Side-chain substitutions in a nanobody against a Nitrosomonadaceae phospholipid transport protein

The starting design was a nanobody (VHH) of 126 residues that could not be placed reliably on its target, the phospholipid transport system transporter-binding protein from Nitrosomonadaceae. Every structure and binding effect described here was predicted by computation rather than measured.

Target sequence: MTEDAAKLVLREGGELSVEGSITINNVVAMVGQGIALFDCDDMVIDLTRVTEVDSSAVSMLLEWQREAGRRNCPVRFANIPLNLRSLVQLYGLSELMHVV

Starting design: EVQLVESGGGLVQPGGSLRLSCAASGFTLRKYFESWVRQAPGKGLEWIGRISNQGSTNYNPSLKSLVTISRDNSKNTLYLQMNSLRAEDTATYYCARATFVLDTDSGEEILYFDYWGQGTTVTVSS

In silico complex, binder last:
């Protein structure tokens, strides 16, 4: 069954929640959609409700990190799923992620 | 306390222009989506458009050529510019704060309005 539809949710207080799948099928669109919601004051990106990932999800987190750096706006990731964290470690990218 | 207070309504002649203001307190406007909504006498609510937390706008297609939404973050104030007003634009105009959900597959935007102003009335009459 296709898992829950992928959503970006801007919660009260400006926290961005990613929900559902982050896979090659949707990641290109989701990268730009997330950037359109960035707030330069302080942004936490909550991954608690991510249900499925593949290796393309690493590319999304990296591009979000890169864009945040270009804007000099800190972005932090919360609740990265274990399989996504493992992929980040496999690619040697742990130092680039700002986790809370 | 979260508050939204609209102002700038009044009587205007057909073909005229008017700018409405919405002063926000208790929260920072640019962290949220905001919308303008109107209700003509005897009719339901009509969504006018929204401004995103980053300032991008999206409008009701039937009103797109007549309205402009902007925000002055230093004054924590939302604006609605209306041009070429007609009698059918007579309504009470509300601003509303929204939380936001995007369905990333379809691109569908869903706004959940959690705070509303009391409204300001615009009457278009000669």
């Amino acid at each position: 069954m296709t898992e829950d539809a992928a959503k970006l949710v801007l919660r009260e207080g400006g926290e961005l929640s990613v929900e559902g799948s982050i896979t090659i099928n949707n990641v290109v669109a989701m990268v730009g959609q997330g950037i359109a919601l960035f707030d330069c004051d302080d942004m936490v990106i909550d991954l608690t409700r991510v249900t499925e990932v593949d290796s393309s999800a690493v590319s999304m987190l990296l591009e979000w990190q890169r864009e945040a750096g270009r804007r000099n706006c800190p972005v932090r990731f919360a609740n990265i799923p274990l399989n996504l964290r493992s992929l980040v470690q496999l690619y040697g990218l742990s130092e680039l992620m700002h986790v809370v | 306390e979260v508050q939204l207070v609209e102002s700038g309504g009044g009587l205007v002649q057909p073909g005229g222009s008017l700018r409405l203001s919405c002063a926000a307190s208790g929260f920072t406007l640019r962290k949220y989506f905001e919308s303008w909504v109107r209700q003509a006498p005897g009719k339901g609510l009509e969504w006018i458009g929204r401004i995103s937390n980053q300032g991008s706008t999206n409008y009701n297609p039937s009103l797109k050529s007549l309205v402009t939404i902007s925000r002055d973050n230093s004054k924590n104030t939302l604006y609605l510019q209306m041009n070429s007003l007609r009698a059918e634009d007579t309504a009470t105009y509300y601003c509303a704060r929204a939380t936001f959900v995007l369905d990333t597959d379809s691109g569908e935007e869903i706004l959940y309005f959690d705070y509303w102003g009391q409204g300001t009335t615009v009457t278009v009459s000669s």

Residues are numbered sequentially along each chain, without an antibody numbering scheme. Each mutant was made from the best design so far and compared with it.

The first mutant, D103->Y, replaced an acidic residue in the binder's CDR3 that had no assignable partner on the target. It scored below the starting design and was dropped. Its placement was also uncertain, so no contact explained the decline.

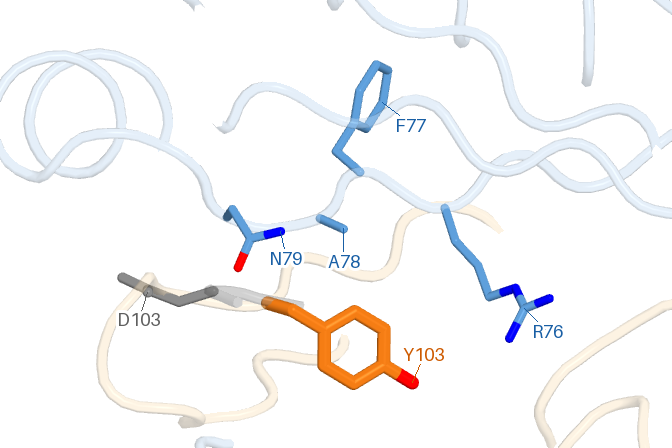
D103->Y near target R76, F77, A78 and N79, with the old binder laid onto the new pose, the old side chain gray, the new one orange and target residues blue. These views use one predicted model apiece and draw its polar contacts as dashes; some don't hold up in repeat predictions, and the text doesn't count them.

In CDR2, N53->G removed the side chain of an asparagine whose contacts were likewise unknown. The predicted effect was negative. Glycine can make a loop more flexible, but without a dependable model of the complex the cause remained open.

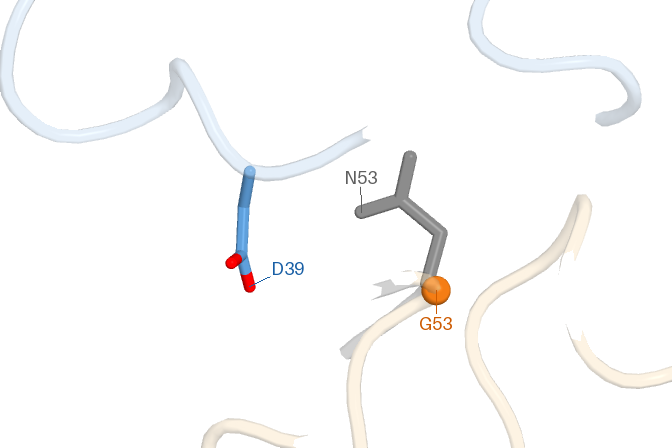
N53->G near target D39, with the old binder laid onto the new pose.

N53->W put a large aromatic ring at the same position. This substitution was expected to reduce affinity. The binder still had no settled orientation, and asparagine was retained.

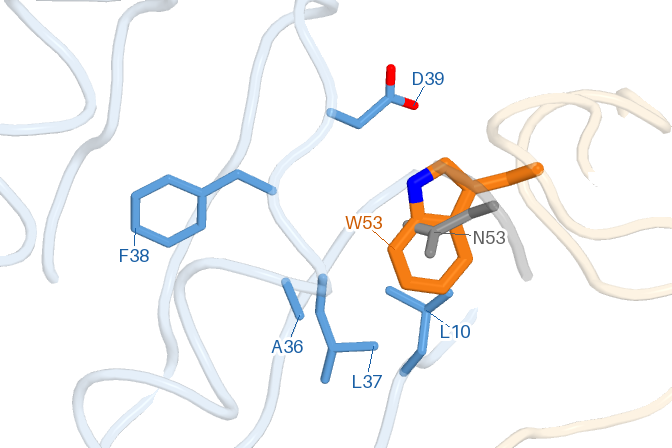
N53->W with target L10, A36, L37, F38 and D39.

R30->L exchanged a positively charged CDR1 residue, with no defined partner as yet, for a hydrophobic one. The mutant scored below the starting design. Its model was too uncertain to supply a structural reason.

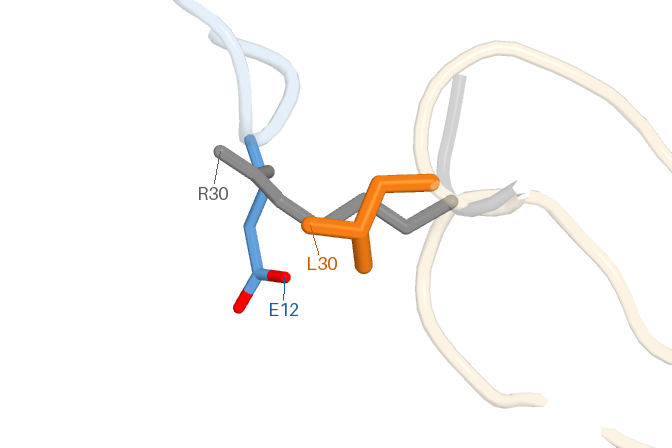
R30->L near target E12, with the old binder superimposed on the new pose.

T104->V replaced a hydroxyl with a methyl group at a CDR3 position whose contacts were unresolved. The predicted effect was large and positive, and the mutant became the best design so far. The binder now took a well-defined position, with V104 against target A6, K7, M30 and Q33. Its backbone formed hydrogen bonds with the backbone of A6 and with Q33. Valine and threonine are similar in size and branching, so the gain probably arose because a nonpolar side chain better suited the surface around target A6 and M30.

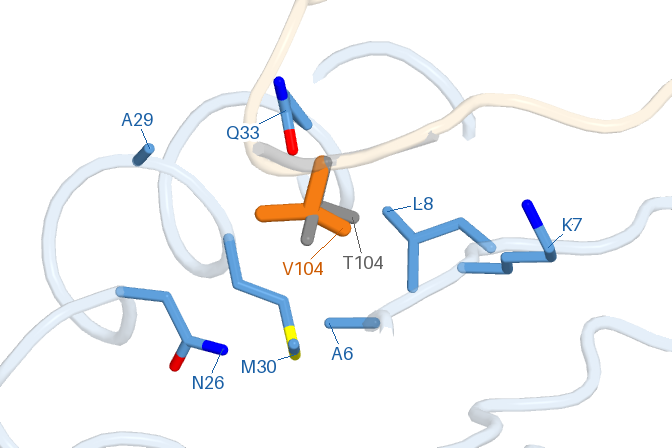
T104->V among target A6, K7, L8, A29, M30 and Q33.

With V104 in place, R30->H altered a CDR1 arginine that formed salt bridges with target D39 and D41 and rested against D41. The substitution was predicted to stabilize the complex and was carried forward. Histidine stayed against D41 and hydrogen-bonded to D39, while binder Q54 gained a hydrogen bond to target R71. The shorter side chain may have let the binder sit more comfortably beside this acidic loop, outweighing the lost salt bridges.

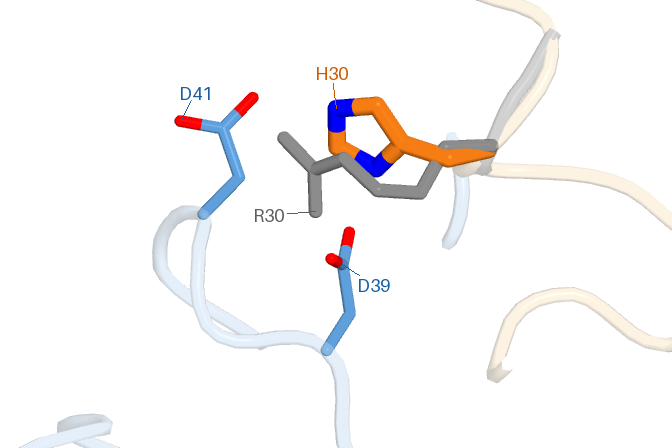
R30->H beside target D39 and D41.

L102->N introduced an amide in CDR3, where leucine touched target L8 and Q33 and paired its backbone with that of L8. The mutant scored below the best design so far. Asparagine preserved the backbone pairing and hydrogen-bonded to Q33, but leucine's packing was gone. Binder H30 and V104 gained contacts, whereas N53 and Q54 lost some. Nonpolar coverage of the target strand at L8 appeared to be worth more than the added hydrogen bond.

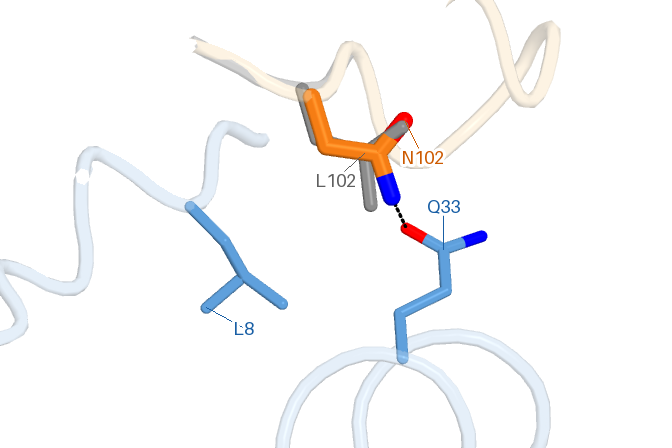
L102->N with target L8 and Q33.

N53->Y enlarged the CDR2 asparagine, which now lay against target L10 and L37 and hydrogen-bonded to the L37 backbone. It was expected to reduce affinity sharply. Tyrosine still bonded to that backbone and touched target L10, G13 and D39. However, binder H30 lost its contacts with target D39 and D41, and binder K31 lost its salt bridge to D39. The ring probably crowded CDR1 away from the acidic loop.

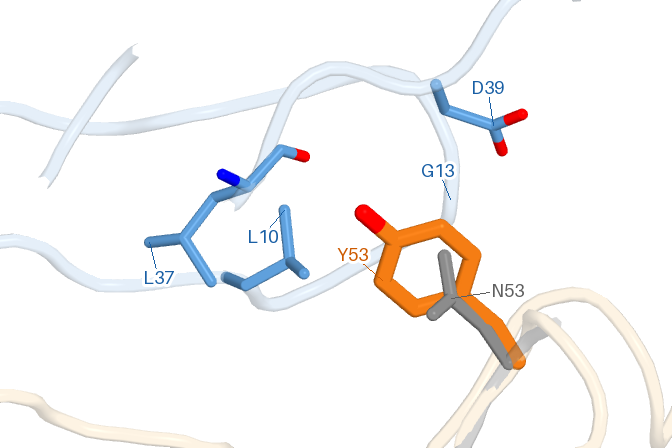
N53->Y with target L10, G13, L37 and D39, the old binder laid onto the new pose.

In CDR1, Y32->D replaced a tyrosine that leaned on target E12 and hydrogen-bonded to the backbone of G13. The predicted effect was strongly negative, and the binder could no longer be positioned with confidence. A likely cause was the loss of the ring combined with a new negative charge near E12.

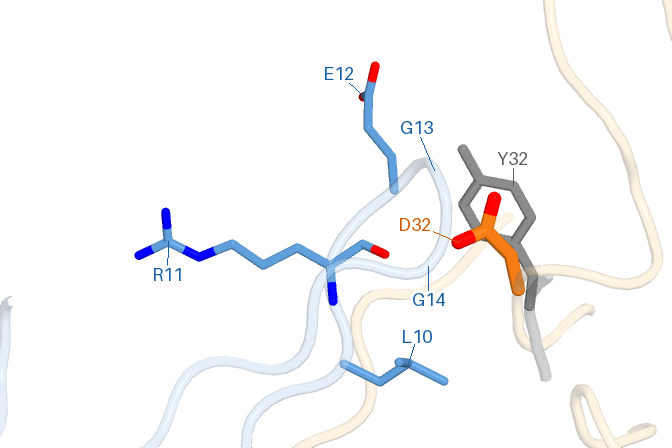
Y32->D beside target residues L10 through G14.

Y32->F removed only the hydroxyl through which the same tyrosine reached target G13. This mutant was predicted to destabilize the complex, though less severely than the aspartate mutant. Phenylalanine remained against target E12 but lacked the G13 bond, and the hydrogen bonds from binder H30 to target D39 and from binder Q54 to target R71 also disappeared. Together, the two mutants suggested that both ring and hydroxyl contributed.

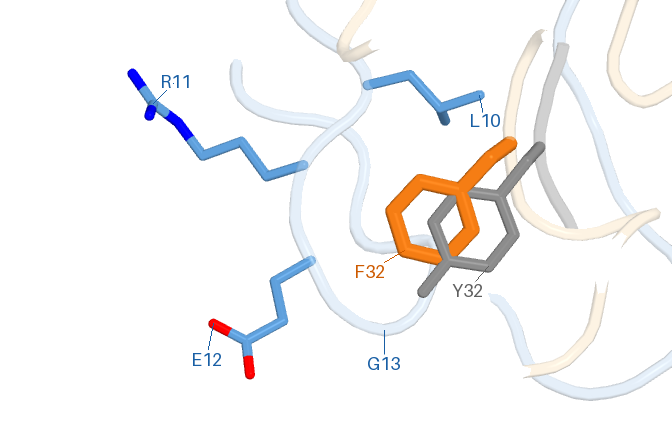
Y32->F with target L10, R11, E12 and G13.

Q54->Y changed a CDR2 glutamine that hydrogen-bonded to target R71 and to the backbone of I35, A36 and F38, while lying against A36, L37 and F38. The mutant scored below the best design so far. Tyrosine touched only A36 and L37 and made none of those bonds, although binder H30 gained one to target D41. The flexible amide was probably a better partner for the exposed backbone at the end of this target helix.

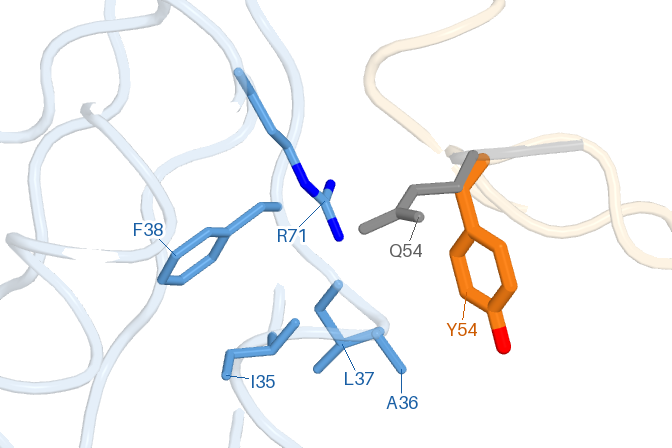
Q54->Y with target I35, A36, L37, F38 and R71.

N53->L put a nonpolar side chain of similar size where the CDR2 asparagine met target L10 and L37. The predicted effect was negative. Leucine touched target L10 and D39 but lost the hydrogen bond to the L37 backbone. Binder H30 also lost its bond to D39, and binder Q54 lost contacts with target I35 and A36. With glycine, tryptophan and tyrosine also disfavored, position 53 seemed to need a side chain that was both compact and polar.

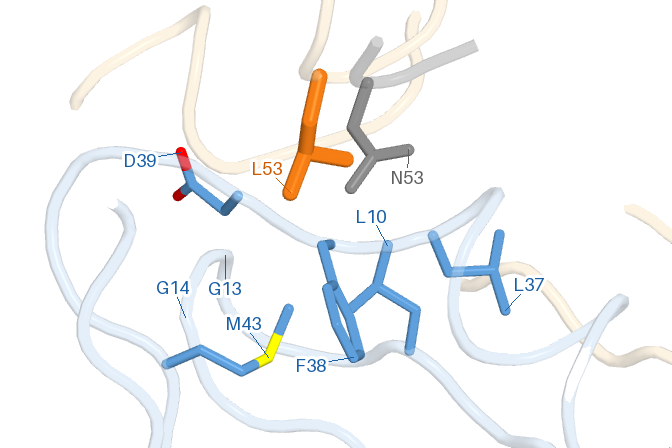
N53->L among target L10, G13, L37, F38 and D39.

E34->T removed a negative charge from a CDR1 position that had no persistent contact with the target. The substitution was expected to enhance affinity and was kept. Threonine made no lasting contact either, and the links from binder H30, N53 and Q54 to target D39, L37 and R71, respectively, were reduced or lost. The contacts therefore did not explain the gain, which may have reflected better support for the binder's own loops.

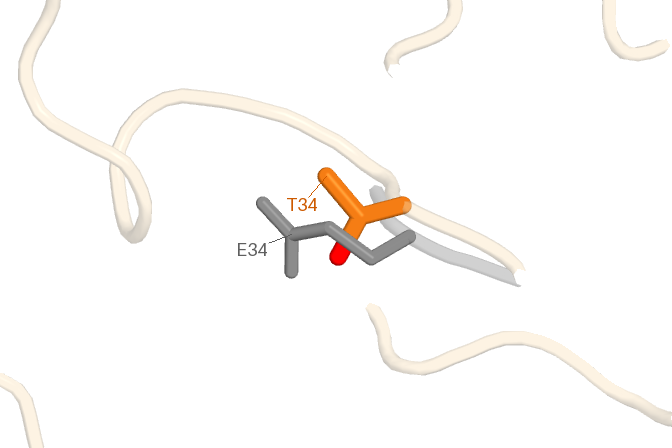
E34->T, with no target residue close enough to be drawn.

In CDR3, F100->R placed a charge where phenylalanine covered target L10 and L37 and paired its backbone with that of L10. The mutant scored far below the best design so far and had no reliable orientation on the target. Arginine was presumably a poor match for the hydrophobic patch formed by these leucines.

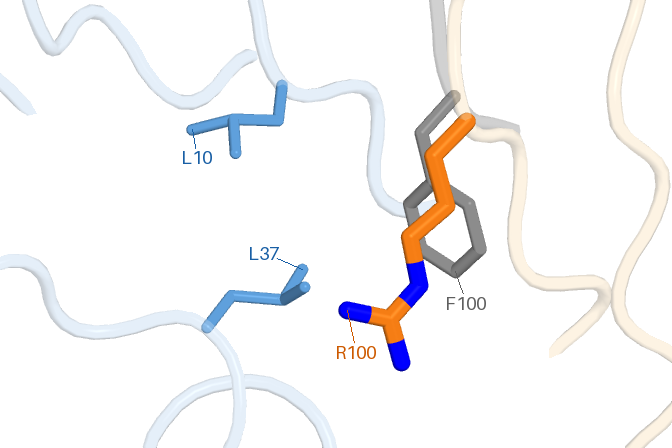
F100->R with target L10 and L37.

T99->I enlarged the neighboring CDR3 residue, which only grazed target V9 and L10. It was predicted to stabilize the complex, and this mutant became the best design so far. Isoleucine rested against target R11 and E12, where the strand gives way to a loop. Although both residues are charged, their side chains have nonpolar stems, which the longer isoleucine may have covered more effectively.

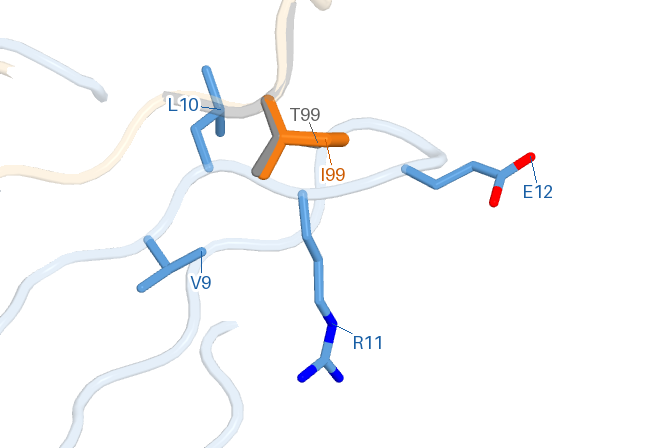
T99->I alongside target V9, L10, R11 and E12.

H30->L replaced the CDR1 histidine, which by then touched only target D41. Predicted affinity was essentially unchanged, and histidine was retained. Leucine merely brushed target D39, suggesting that position 30 contributed little direct binding in this design. Leucine had scored below arginine in the starting design, so preferences here may have depended on the surrounding sequence.

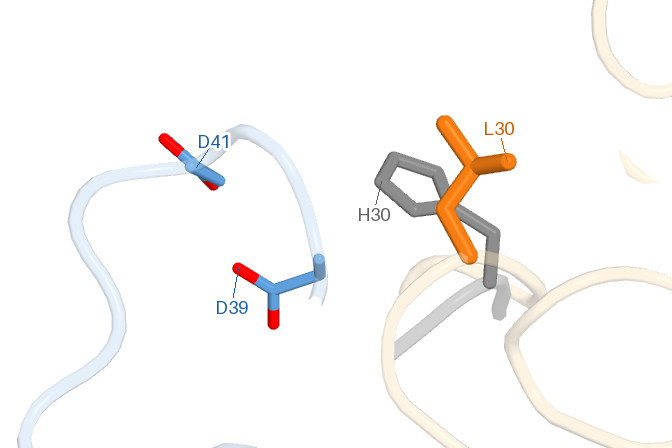
H30->L near target D39 and D41.

F100->Y added a hydroxyl to the CDR3 ring that lay on target L10 and L37. The mutant scored about level with the best design so far and was not adopted. Tyrosine kept both leucine contacts and the backbone pairing with L10. Salt bridges from binder K31 to target D39 and from binder R97 to target E12 were lost, as was the contact of binder I99 with E12. The preserved aromatic packing probably mattered more than these interactions.

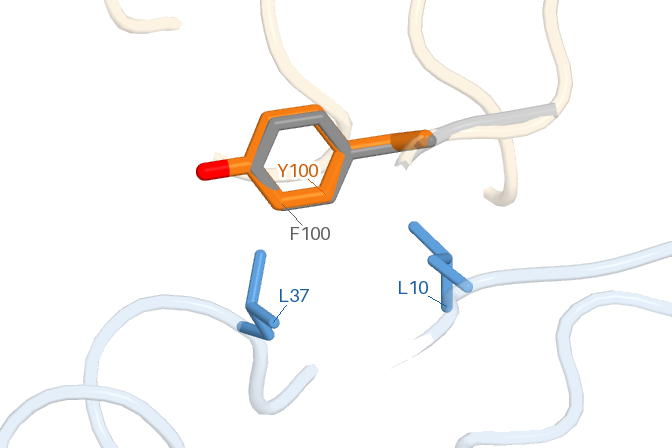
F100->Y against target L10 and L37.

The best design overall carried R30->H/E34->T/T99->I/T104->V. It scored far above the starting design, and its interface was predicted with confidence.

Final design: EVQLVESGGGLVQPGGSLRLSCAASGFTLHKYFTSWVRQAPGKGLEWIGRISNQGSTNYNPSLKSLVTISRDNSKNTLYLQMNSLRAEDTATYYCARAIFVLDVDSGEEILYFDYWGQGTTVTVSS

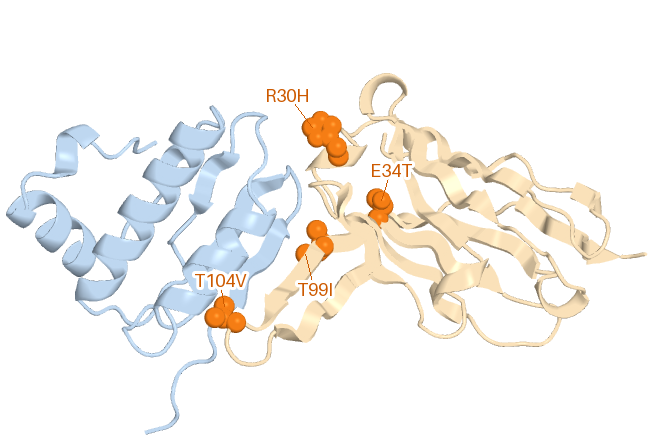
The whole final complex, with the target pale blue, the binder pale orange and the side chains that differ from the start as orange spheres.

Overall, the predictions favored a binder whose CDR3 ran along the target, with the backbones of F100, L102 and V104 paired to target L10, L8 and A6. Largely nonpolar side chains suited this stretch: isoleucine at 99, phenylalanine or tyrosine at 100, leucine at 102 and especially valine at 104. Binder F33 shared the target's L10 and L37 patch, and binder K31, R97 and D103 formed salt bridges with target D39, E12 and K7, respectively, although the value of these contacts was not isolated.

Around this core, the predictions favored side chains that could hydrogen-bond to the target backbone: tyrosine at binder position 32, asparagine at 53 and glutamine at 54. Histidine and leucine served about equally at 30, and threonine was preferred to glutamate at 34. The main features to avoid were polar replacements at 102 or 104, a positive charge at 100, a negative charge at 32, and bulky or nonpolar replacements for the amides at 53 and 54.